Nanobody variants against a PadR family protein

The starting design is a nanobody (VHH) that sits against helices, strands and loops of its target, a transcription regulator PadR N-terminal domain-containing protein from Eubacteriales. Every structure and binding outcome here is computed, and none comes from an experiment.

Target sequence: MANKNSFKKGTIELLLLSLLNTEDCYGYQMTQKIKQQSEGLITVTEGALYPILYRLVEQGYVTDYQKPAGKRLMRKYYHLEEDGITYFHSLLDDYHKVQSGVHKILSINLKEPEISQENE

Starting design: EVQLLESGGGEVQPGGSLRLSCAASGFTVSDYVMSWYRQAPGKQREWVSVINSKGGIVYAESVKGRFTISRDNAKNTLYLQMSSLRAEDTAVYYCARLDRSRGGTAGFSWGQGTLVTVKP

The two are predicted to dock like this:
């Protein structure tokens, strides 16, 4: 299961940023949202997730803060900063370019249909 | 109270140009992440461009090289200069202010929209 759900680190970063683009989240919550929104097709371990979040914080794209999570628990939430928003959009644009290129190659060599115009 | 008022839409021939304006009141445009979105009939609203408070700018691939986002702080106005217009650019264009706070869900304050029609 974990091996089949291995995901390139760059794509995991995009997915985390997309979640944070909507609302502040804590780490475990992000793993659950990725699983739920992908209908189980993509899973991300906390071991894969936290190094990416750490790098995003170092780069100033994301900040973290503590928030109470009950009587005796504190959770570390992550917040997408304005530079992170523009970074997210640039990554999303790059992802679309790569996916379009991949589809064109596969369509030629596997006789698959081209990307639907409705998805523009 | 936050208000966004788009203007500058109209009919144009393919290859033509239009400049959209978004006059803002109740806040300072340069303090916020500002975006343009568009919605064609029967389609989902799609992102066009974003400018953050530090001046970082990103465009959707479909408009890159043809559209330019900018702002005029003295007039408190966001702009979208559109050139080389195509039929697929026909849509209602919306100005949006990103409403973000820590711990909250991100949302937008929207303008009323301005219609751009590129004749076939």
């Amino acid at each position: 299961m974990a091996n089949k759900n291995s995901f390139k680190k760059g794509t995991i970063e995009l997915l985390l940023l997309s979640l944070l683009n909507t609302e502040d989240c804590y780490g475990y919550q992000m793993t659950q949202k990725i699983k739920q929104q992908s209908e189980g097709l993509i899973t991300v371990t906390e071991g894969a997730l936290y190094p990416i979040l750490y790098r995003l914080v170092e780069q100033g794209y994301v900040t973290d803060y503590q928030k109470p999570a009950g009587k005796r628990l504190m959770r570390k939430y992550y917040h997408l900063e304005e530079d992170g928003i523009t970074y997210f959009h640039s990554l999303l644009d790059d992802y679309h370019k790569v996916q379009s290129g991949v589809h064109k190659i596969l369509s030629i060599n596997l006789k698959e249909p081209e990307i639907s115009q409705e998805n523009e | 109270e936050v208000q966004l008022l788009e203007s500058g839409g109209g009919e144009v021939q393919p290859g033509g140009s239009l400049r959209l304006s978004c006059a803002a009141s109740g806040f300072t445009v340069s303090d916020y992440v500002m975006s343009w979105y568009r919605q064609a009939p029967g389609k989902q609203r799609e992102w066009v461009s974003v400018i953050n408070s530090k001046g970082g700018i990103v465009y959707a691939e479909s408009v890159k090289g043809r559209f330019t986002i900018s702002r005029d702080n003295a007039k408190n106005t966001l702009y979208l200069q559109m050139s080389s217009l195509r039929a697929e650019d026909t849509a209602v264009y919306y100005c949006a202010r990103l409403d973000r706070s820590r711990g909250g869900t991100a949302g937008f304050s929207w303008g009323q929209g301005t219609l751009v029609t590129v004749k076939p």

Residues are numbered sequentially along each chain, not by an antibody scheme. The binder's V33 in CDR1, W47 in the framework and much of CDR2 lie along the target helix that begins at E82. Further along, the binder's E61 and K64 form salt bridges with target K97 and D93, respectively. CDR3 reaches a neighboring patch that includes target T22, D24, Y65 and H79. This design is the current lead at the outset, and each mutant is made from and compared with the lead of the moment.

1. What does G103D do in the binder's CDR3? Result: The mutant is predicted to bind worse. The glycine backbone hydrogen-bonds to target D24 and Y65, whereas aspartate only grazes those residues and K67. A negative charge beside the acidic D24 is a plausible cause.

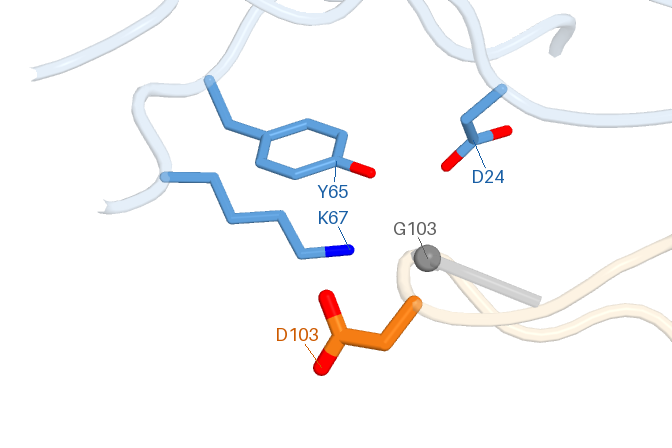
G103D near target D24, Y65 and K67, with the old side chain in gray, the new one in orange and target residues in blue. Dashes in these pictures mark polar contacts in a single prediction; a bond that most other predictions lack is treated as absent in the text.

2. How does N52H in CDR2 fare? Result: It underperforms by a wide margin in silico. Asparagine rests against target E82 and T86 and hydrogen-bonds to D83, T86 and the E82 backbone. The model cannot place the mutant reliably, but the larger ring probably fits this polar site poorly.

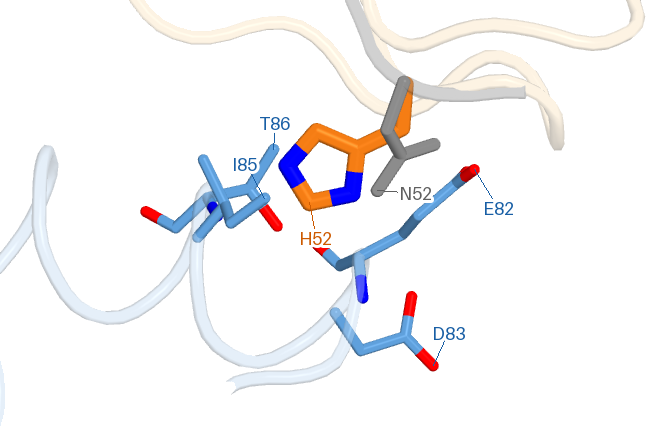
N52H, overlaid on the earlier design's pose, with target E82, D83, I85 and T86.

3. What happens when V58N in CDR2 is paired with R100H in CDR3? Result: By the model, the mutant is less likely to bind. In the current lead, V58 lies against target T86, H89 and S90, while R100 leans on target H79 and hydrogen-bonds to the backbone of L20 and L80. The mutant's placement is uncertain, and the loss cannot be assigned to either change alone.

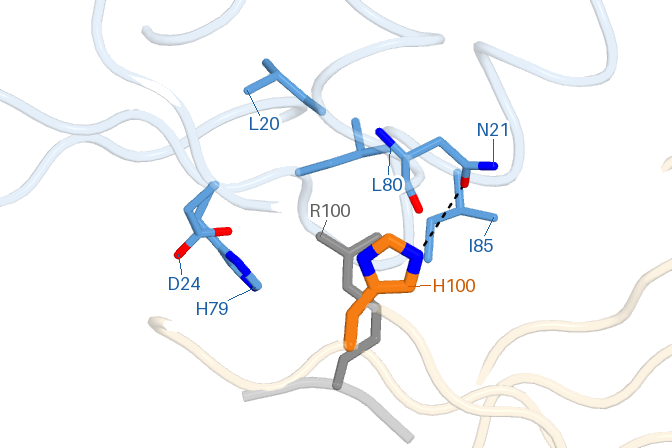
R100H with target L20, N21, D24, H79, L80 and I85.

4. What about N52G, which removes this CDR2 side chain? Result: Predicted binding is far worse. Glycine cannot supply asparagine's side-chain hydrogen bonds to target E82, D83 and T86, and no dependable pose emerges. Since a larger and a smaller residue both do poorly, the site seems to favor asparagine's particular size and polar groups.

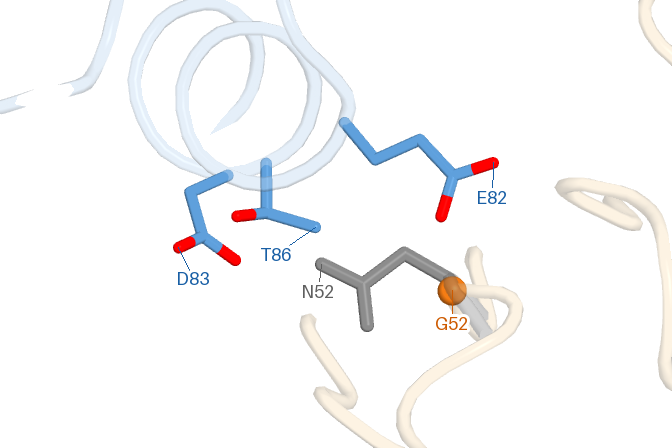
N52G beside target E82, D83 and T86.

5. How does the binder respond to D31S in CDR1 with G103S in CDR3? Result: It performs about the same in silico, and neither change is kept. Binder position 31 only brushes target E82, before and after. S103 gives up glycine's backbone bonds to target D24 and Y65, while binder R100 gains a hydrogen bond to the target N21 backbone, which may compensate.

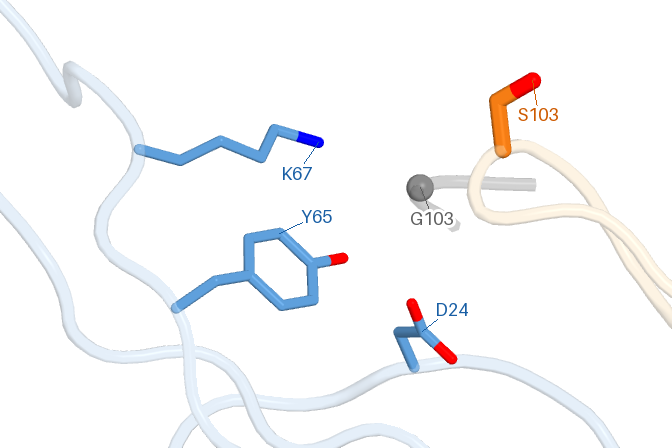
G103S with target D24, Y65 and K67.

6. What is the effect of R102G in CDR3? Result: The model rates this mutant far less likely to bind. Arginine lies across target Y65 and H79, hydrogen-bonds to T63 and forms a salt bridge with E81. Glycine has no side chain to do any of this, and the pose becomes unreliable. This change alone cannot show which interaction matters most.

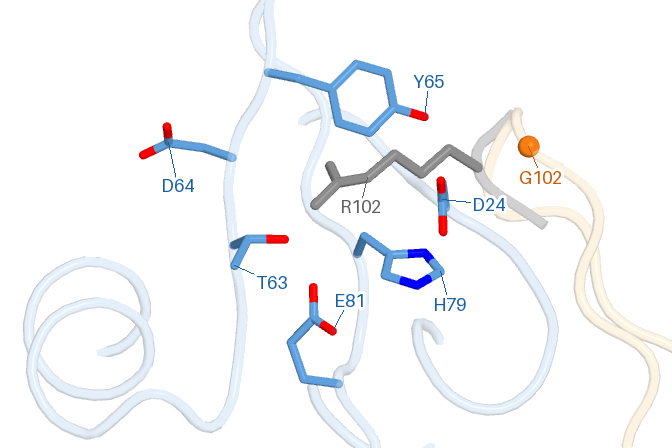
R102G, overlaid on the earlier design's pose, near target T63, Y65, H79 and E81.

7. What follows from S53R in CDR2? Result: The mutant is predicted to bind much worse. Serine hydrogen-bonds to target E82 through both its backbone and its hydroxyl. Arginine complements the glutamate's charge, yet the model finds no convincing placement, suggesting that a short side chain's geometry matters more here.

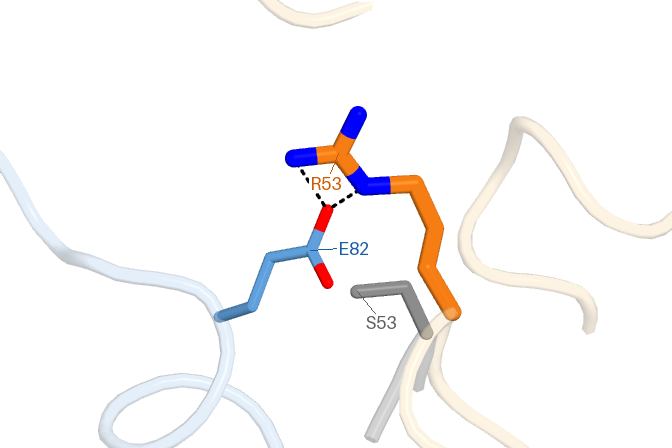
S53R beside target E82.

8. What does G103S do on its own? Result: Predicted binding is essentially unchanged, and the current lead stays. Again this CDR3 position loses its bonds to target D24 and Y65, and binder R100 gains one to the target N21 backbone. D31S therefore seems to add little, and the G103D penalty probably reflects aspartate's charge or size more than the loss of glycine.

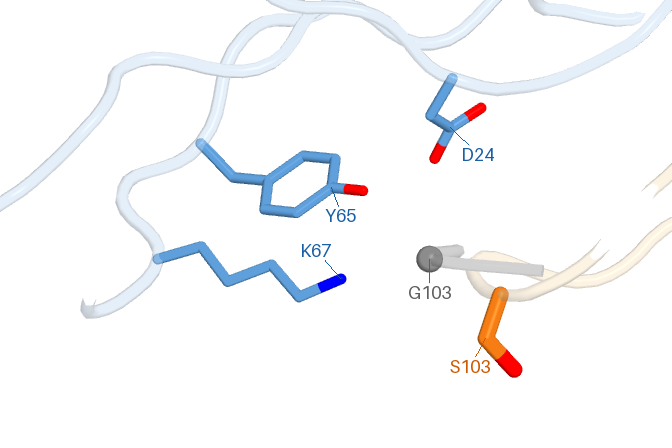
G103S near target D24, Y65 and K67.

9. How do the adjacent CDR3 changes G104L and T105P fare together? Result: The mutant outperforms in silico and becomes the current lead, carrying both forward. Before and after, these positions only skim the target around E23. Binder K64 is no longer close to the like-charged target K97, but the contacts do not clearly explain the gain. Replacing glycine and adding proline may stiffen the loop, though neither change can be credited separately.

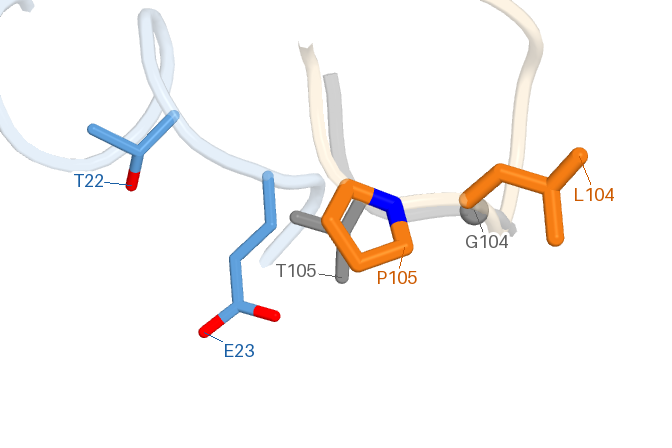
G104L and T105P with target T22 and E23.

10. What if R102D reverses a charge in CDR3? Result: Binding is predicted to be far worse. Arginine's contacts with target T63, Y65, H79 and E81 give way to an uncertain pose. Aspartate is probably too short and polar to cover the two rings, and it may be repelled by E81.

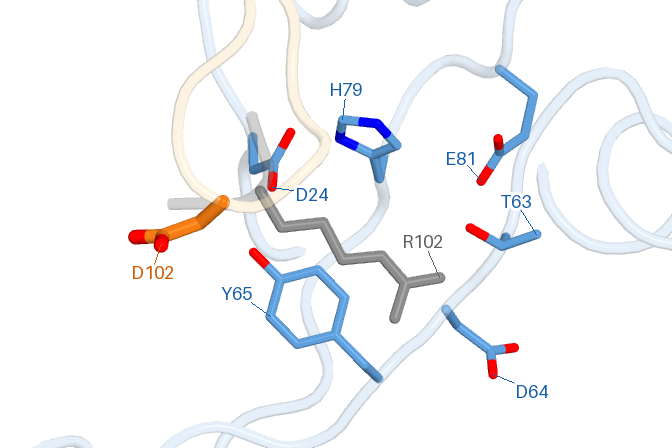
R102D, overlaid on the earlier design's pose, near target T63, Y65, H79 and E81.

11. How does N52F in CDR2 compare with the current lead? Result: It underperforms heavily in silico. In this lead, asparagine touches target E82 and T86 and hydrogen-bonds to D83. The mutant has no trustworthy pose, plausibly because phenylalanine adds bulk and cannot make that bond.

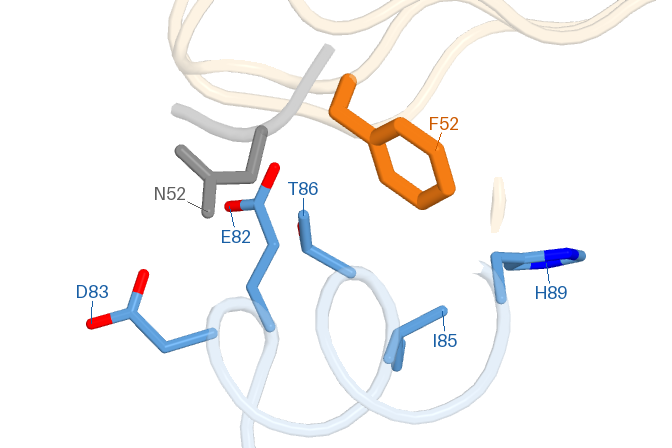
N52F with target E82, D83, I85, T86 and H89.

12. What comes of R100Y in CDR3? Result: The mutant is much less likely to bind, by the model. Arginine hydrogen-bonds to the backbone of target L20, N21 and L80, pairs with D24 and rests on H79. Tyrosine keeps only the H79 contact, so the polar interactions appear to be arginine's main contribution.

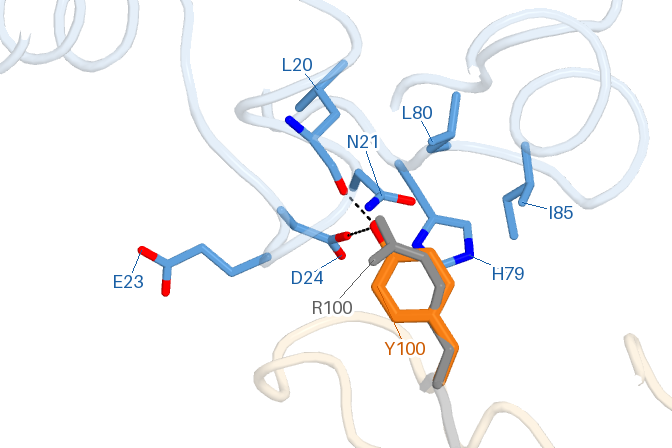
R100Y near target L20, N21, D24, H79 and L80.

13. What does R102I do in CDR3? Result: It is about level with the current lead in silico and is not kept. Isoleucine still lies against target Y65 and H79, without the T63 hydrogen bond or the E81 salt bridge, and binder K64 again approaches target K97. Set beside glycine and aspartate, this suggests that covering the rings is the position's main job.

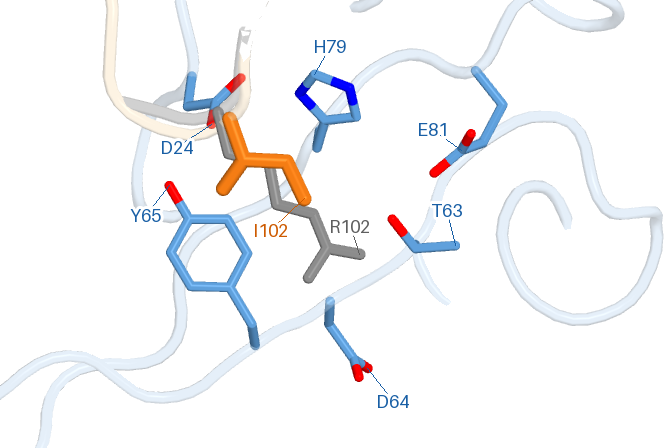
R102I with target T63, Y65, H79 and E81.

14. How does K54Y affect CDR2's hold on the target? Result: The model predicts much worse binding. Lysine forms a salt bridge with target D83, which neutral tyrosine cannot replace, and the mutant is not placed with confidence. Positive charge seems valuable at this acidic end of the helix.

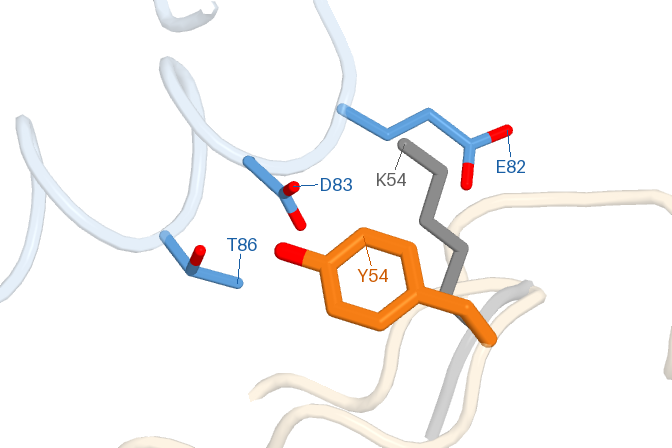
K54Y, overlaid on the earlier design's pose, with target E82, D83 and T86.

15. What happens with L98Y in CDR3? Result: The mutant is predicted to bind better and becomes the current lead. Tyrosine retains leucine's contact with target I85 and adds hydrogen bonds to the backbone and side chain of N21. Elsewhere, binder R100 gains a bond to the target E23 backbone, and binder N52 stops resting on target E82. A nonpolar ring with a polar tip seems to suit this mixed surface.

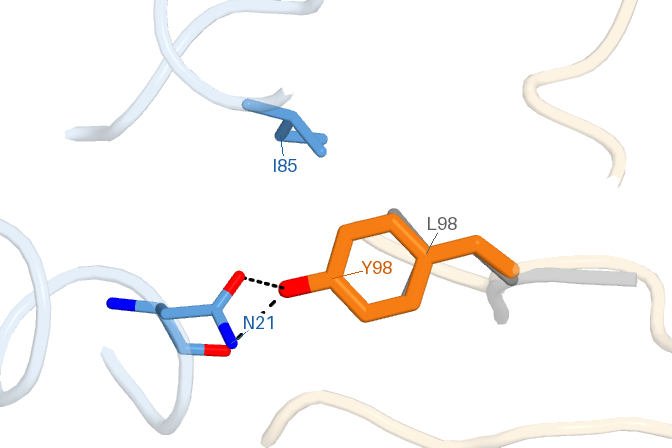
L98Y with target N21 and I85.

16. What is the effect of V33Q in CDR1? Result: In silico, it falls far short of the current lead. Valine nestles against target E82 and I85, while the glutamine mutant has no reliable pose. A longer, polar side chain probably suits this close contact poorly.

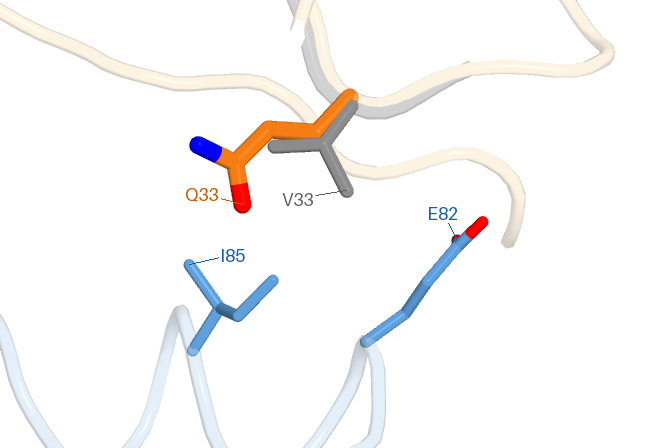
V33Q, overlaid on the earlier design's pose, beside target E82 and I85.

17. How does V58Y in CDR2 fare? Result: By the model, binding becomes far less likely. Tyrosine keeps valine's contacts with target H89 and S90 but loses T86. Hydrogen bonds from binder N52 to target D83 and from the binder E61 backbone to target D93 also disappear, suggesting that the large ring shifts the binder on the helix.

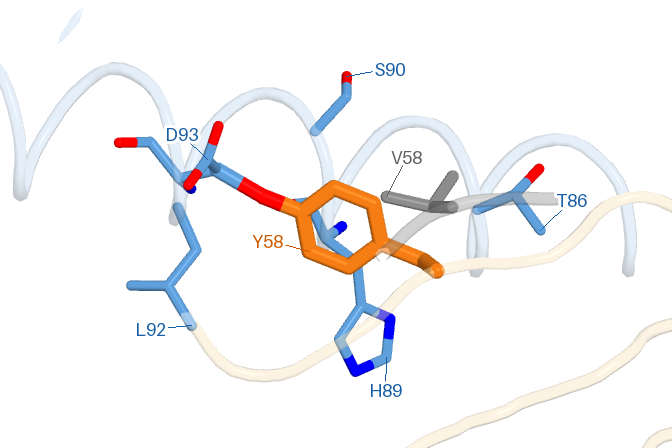
V58Y near target T86, H89, S90 and D93.

18. What does F108D do in CDR3? Result: The mutant outperforms the current lead in silico and replaces it. Neither residue makes lasting contact with the target, so the effect appears indirect. Binder Y98 trades its bonds to target N21 for packing and a hydrogen bond with H89, and binder R100 gains a bond to the target backbone at N21 while losing one at L20. CDR3 may be settling differently.

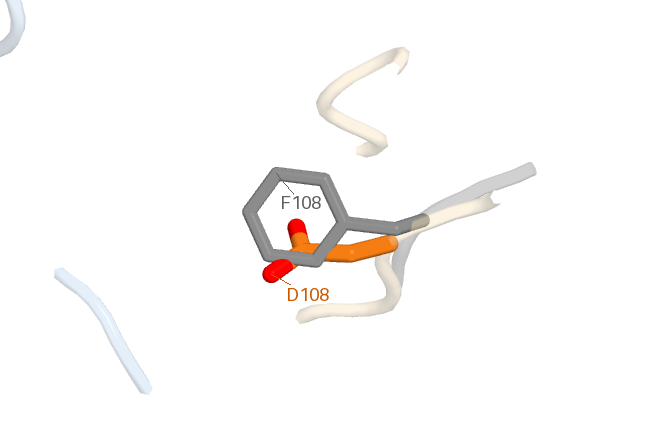
F108D, with no target residue close enough to be drawn.

19. What about V33E in CDR1? Result: The mutant is predicted to bind far worse. Valine fits against target E82 and I85, but with glutamate the model cannot settle on a pose. Repulsion from E82 may contribute, though neutral glutamine also does poorly, which points to length and polarity as the shared problem.

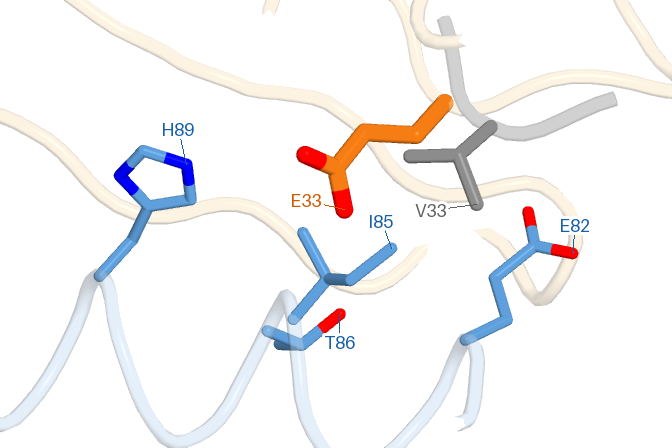
V33E with target E82, I85, T86 and H89.

The best design overall is mutant 18, which carries L98Y, G104L, T105P and F108D, all in CDR3. It is predicted to bind far better than the start, and its interface is modelled with confidence.

Final design: EVQLLESGGGEVQPGGSLRLSCAASGFTVSDYVMSWYRQAPGKQREWVSVINSKGGIVYAESVKGRFTISRDNAKNTLYLQMSSLRAEDTAVYYCARYDRSRGLPAGDSWGQGTLVTVKP

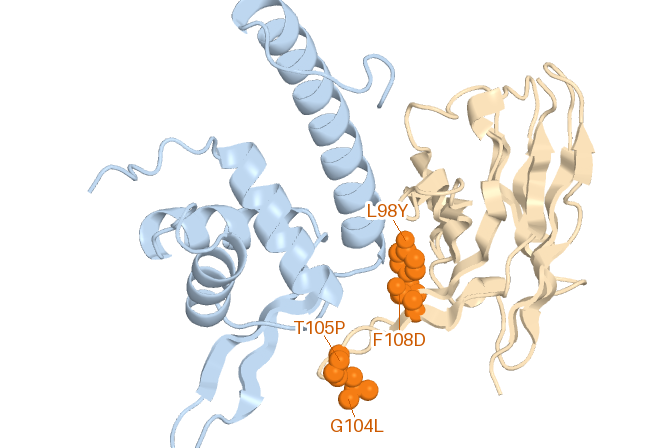
The whole final complex, with the target in pale blue, the binder in pale orange and side chains that differ from the start as orange spheres.

Along the target helix, the predictions favor compact nonpolar side chains at binder positions 33 and 58, where valines meet target I85 and T86, respectively. At the helix's acidic end, they favor the binder's N52 and S53 for short hydrogen-bonding side chains and K54 for a positive charge, facing target E82 and D83. In CDR3, they favor tyrosine at 98 against target I85 and H89, arginine at 100 for bonds to the target backbone, and a side chain at 102 that covers target Y65 and H79, whether arginine or isoleucine. The binder's L104 and P105 as a pair, and D108, are also favored despite little or no direct contact.

The predictions argue against longer polar residues at binder position 33, replacing N52, arginine at 53, tyrosine at 54, 58 or 100, glycine at 102, and aspartate at 102 or 103, near the target's own acidic residues.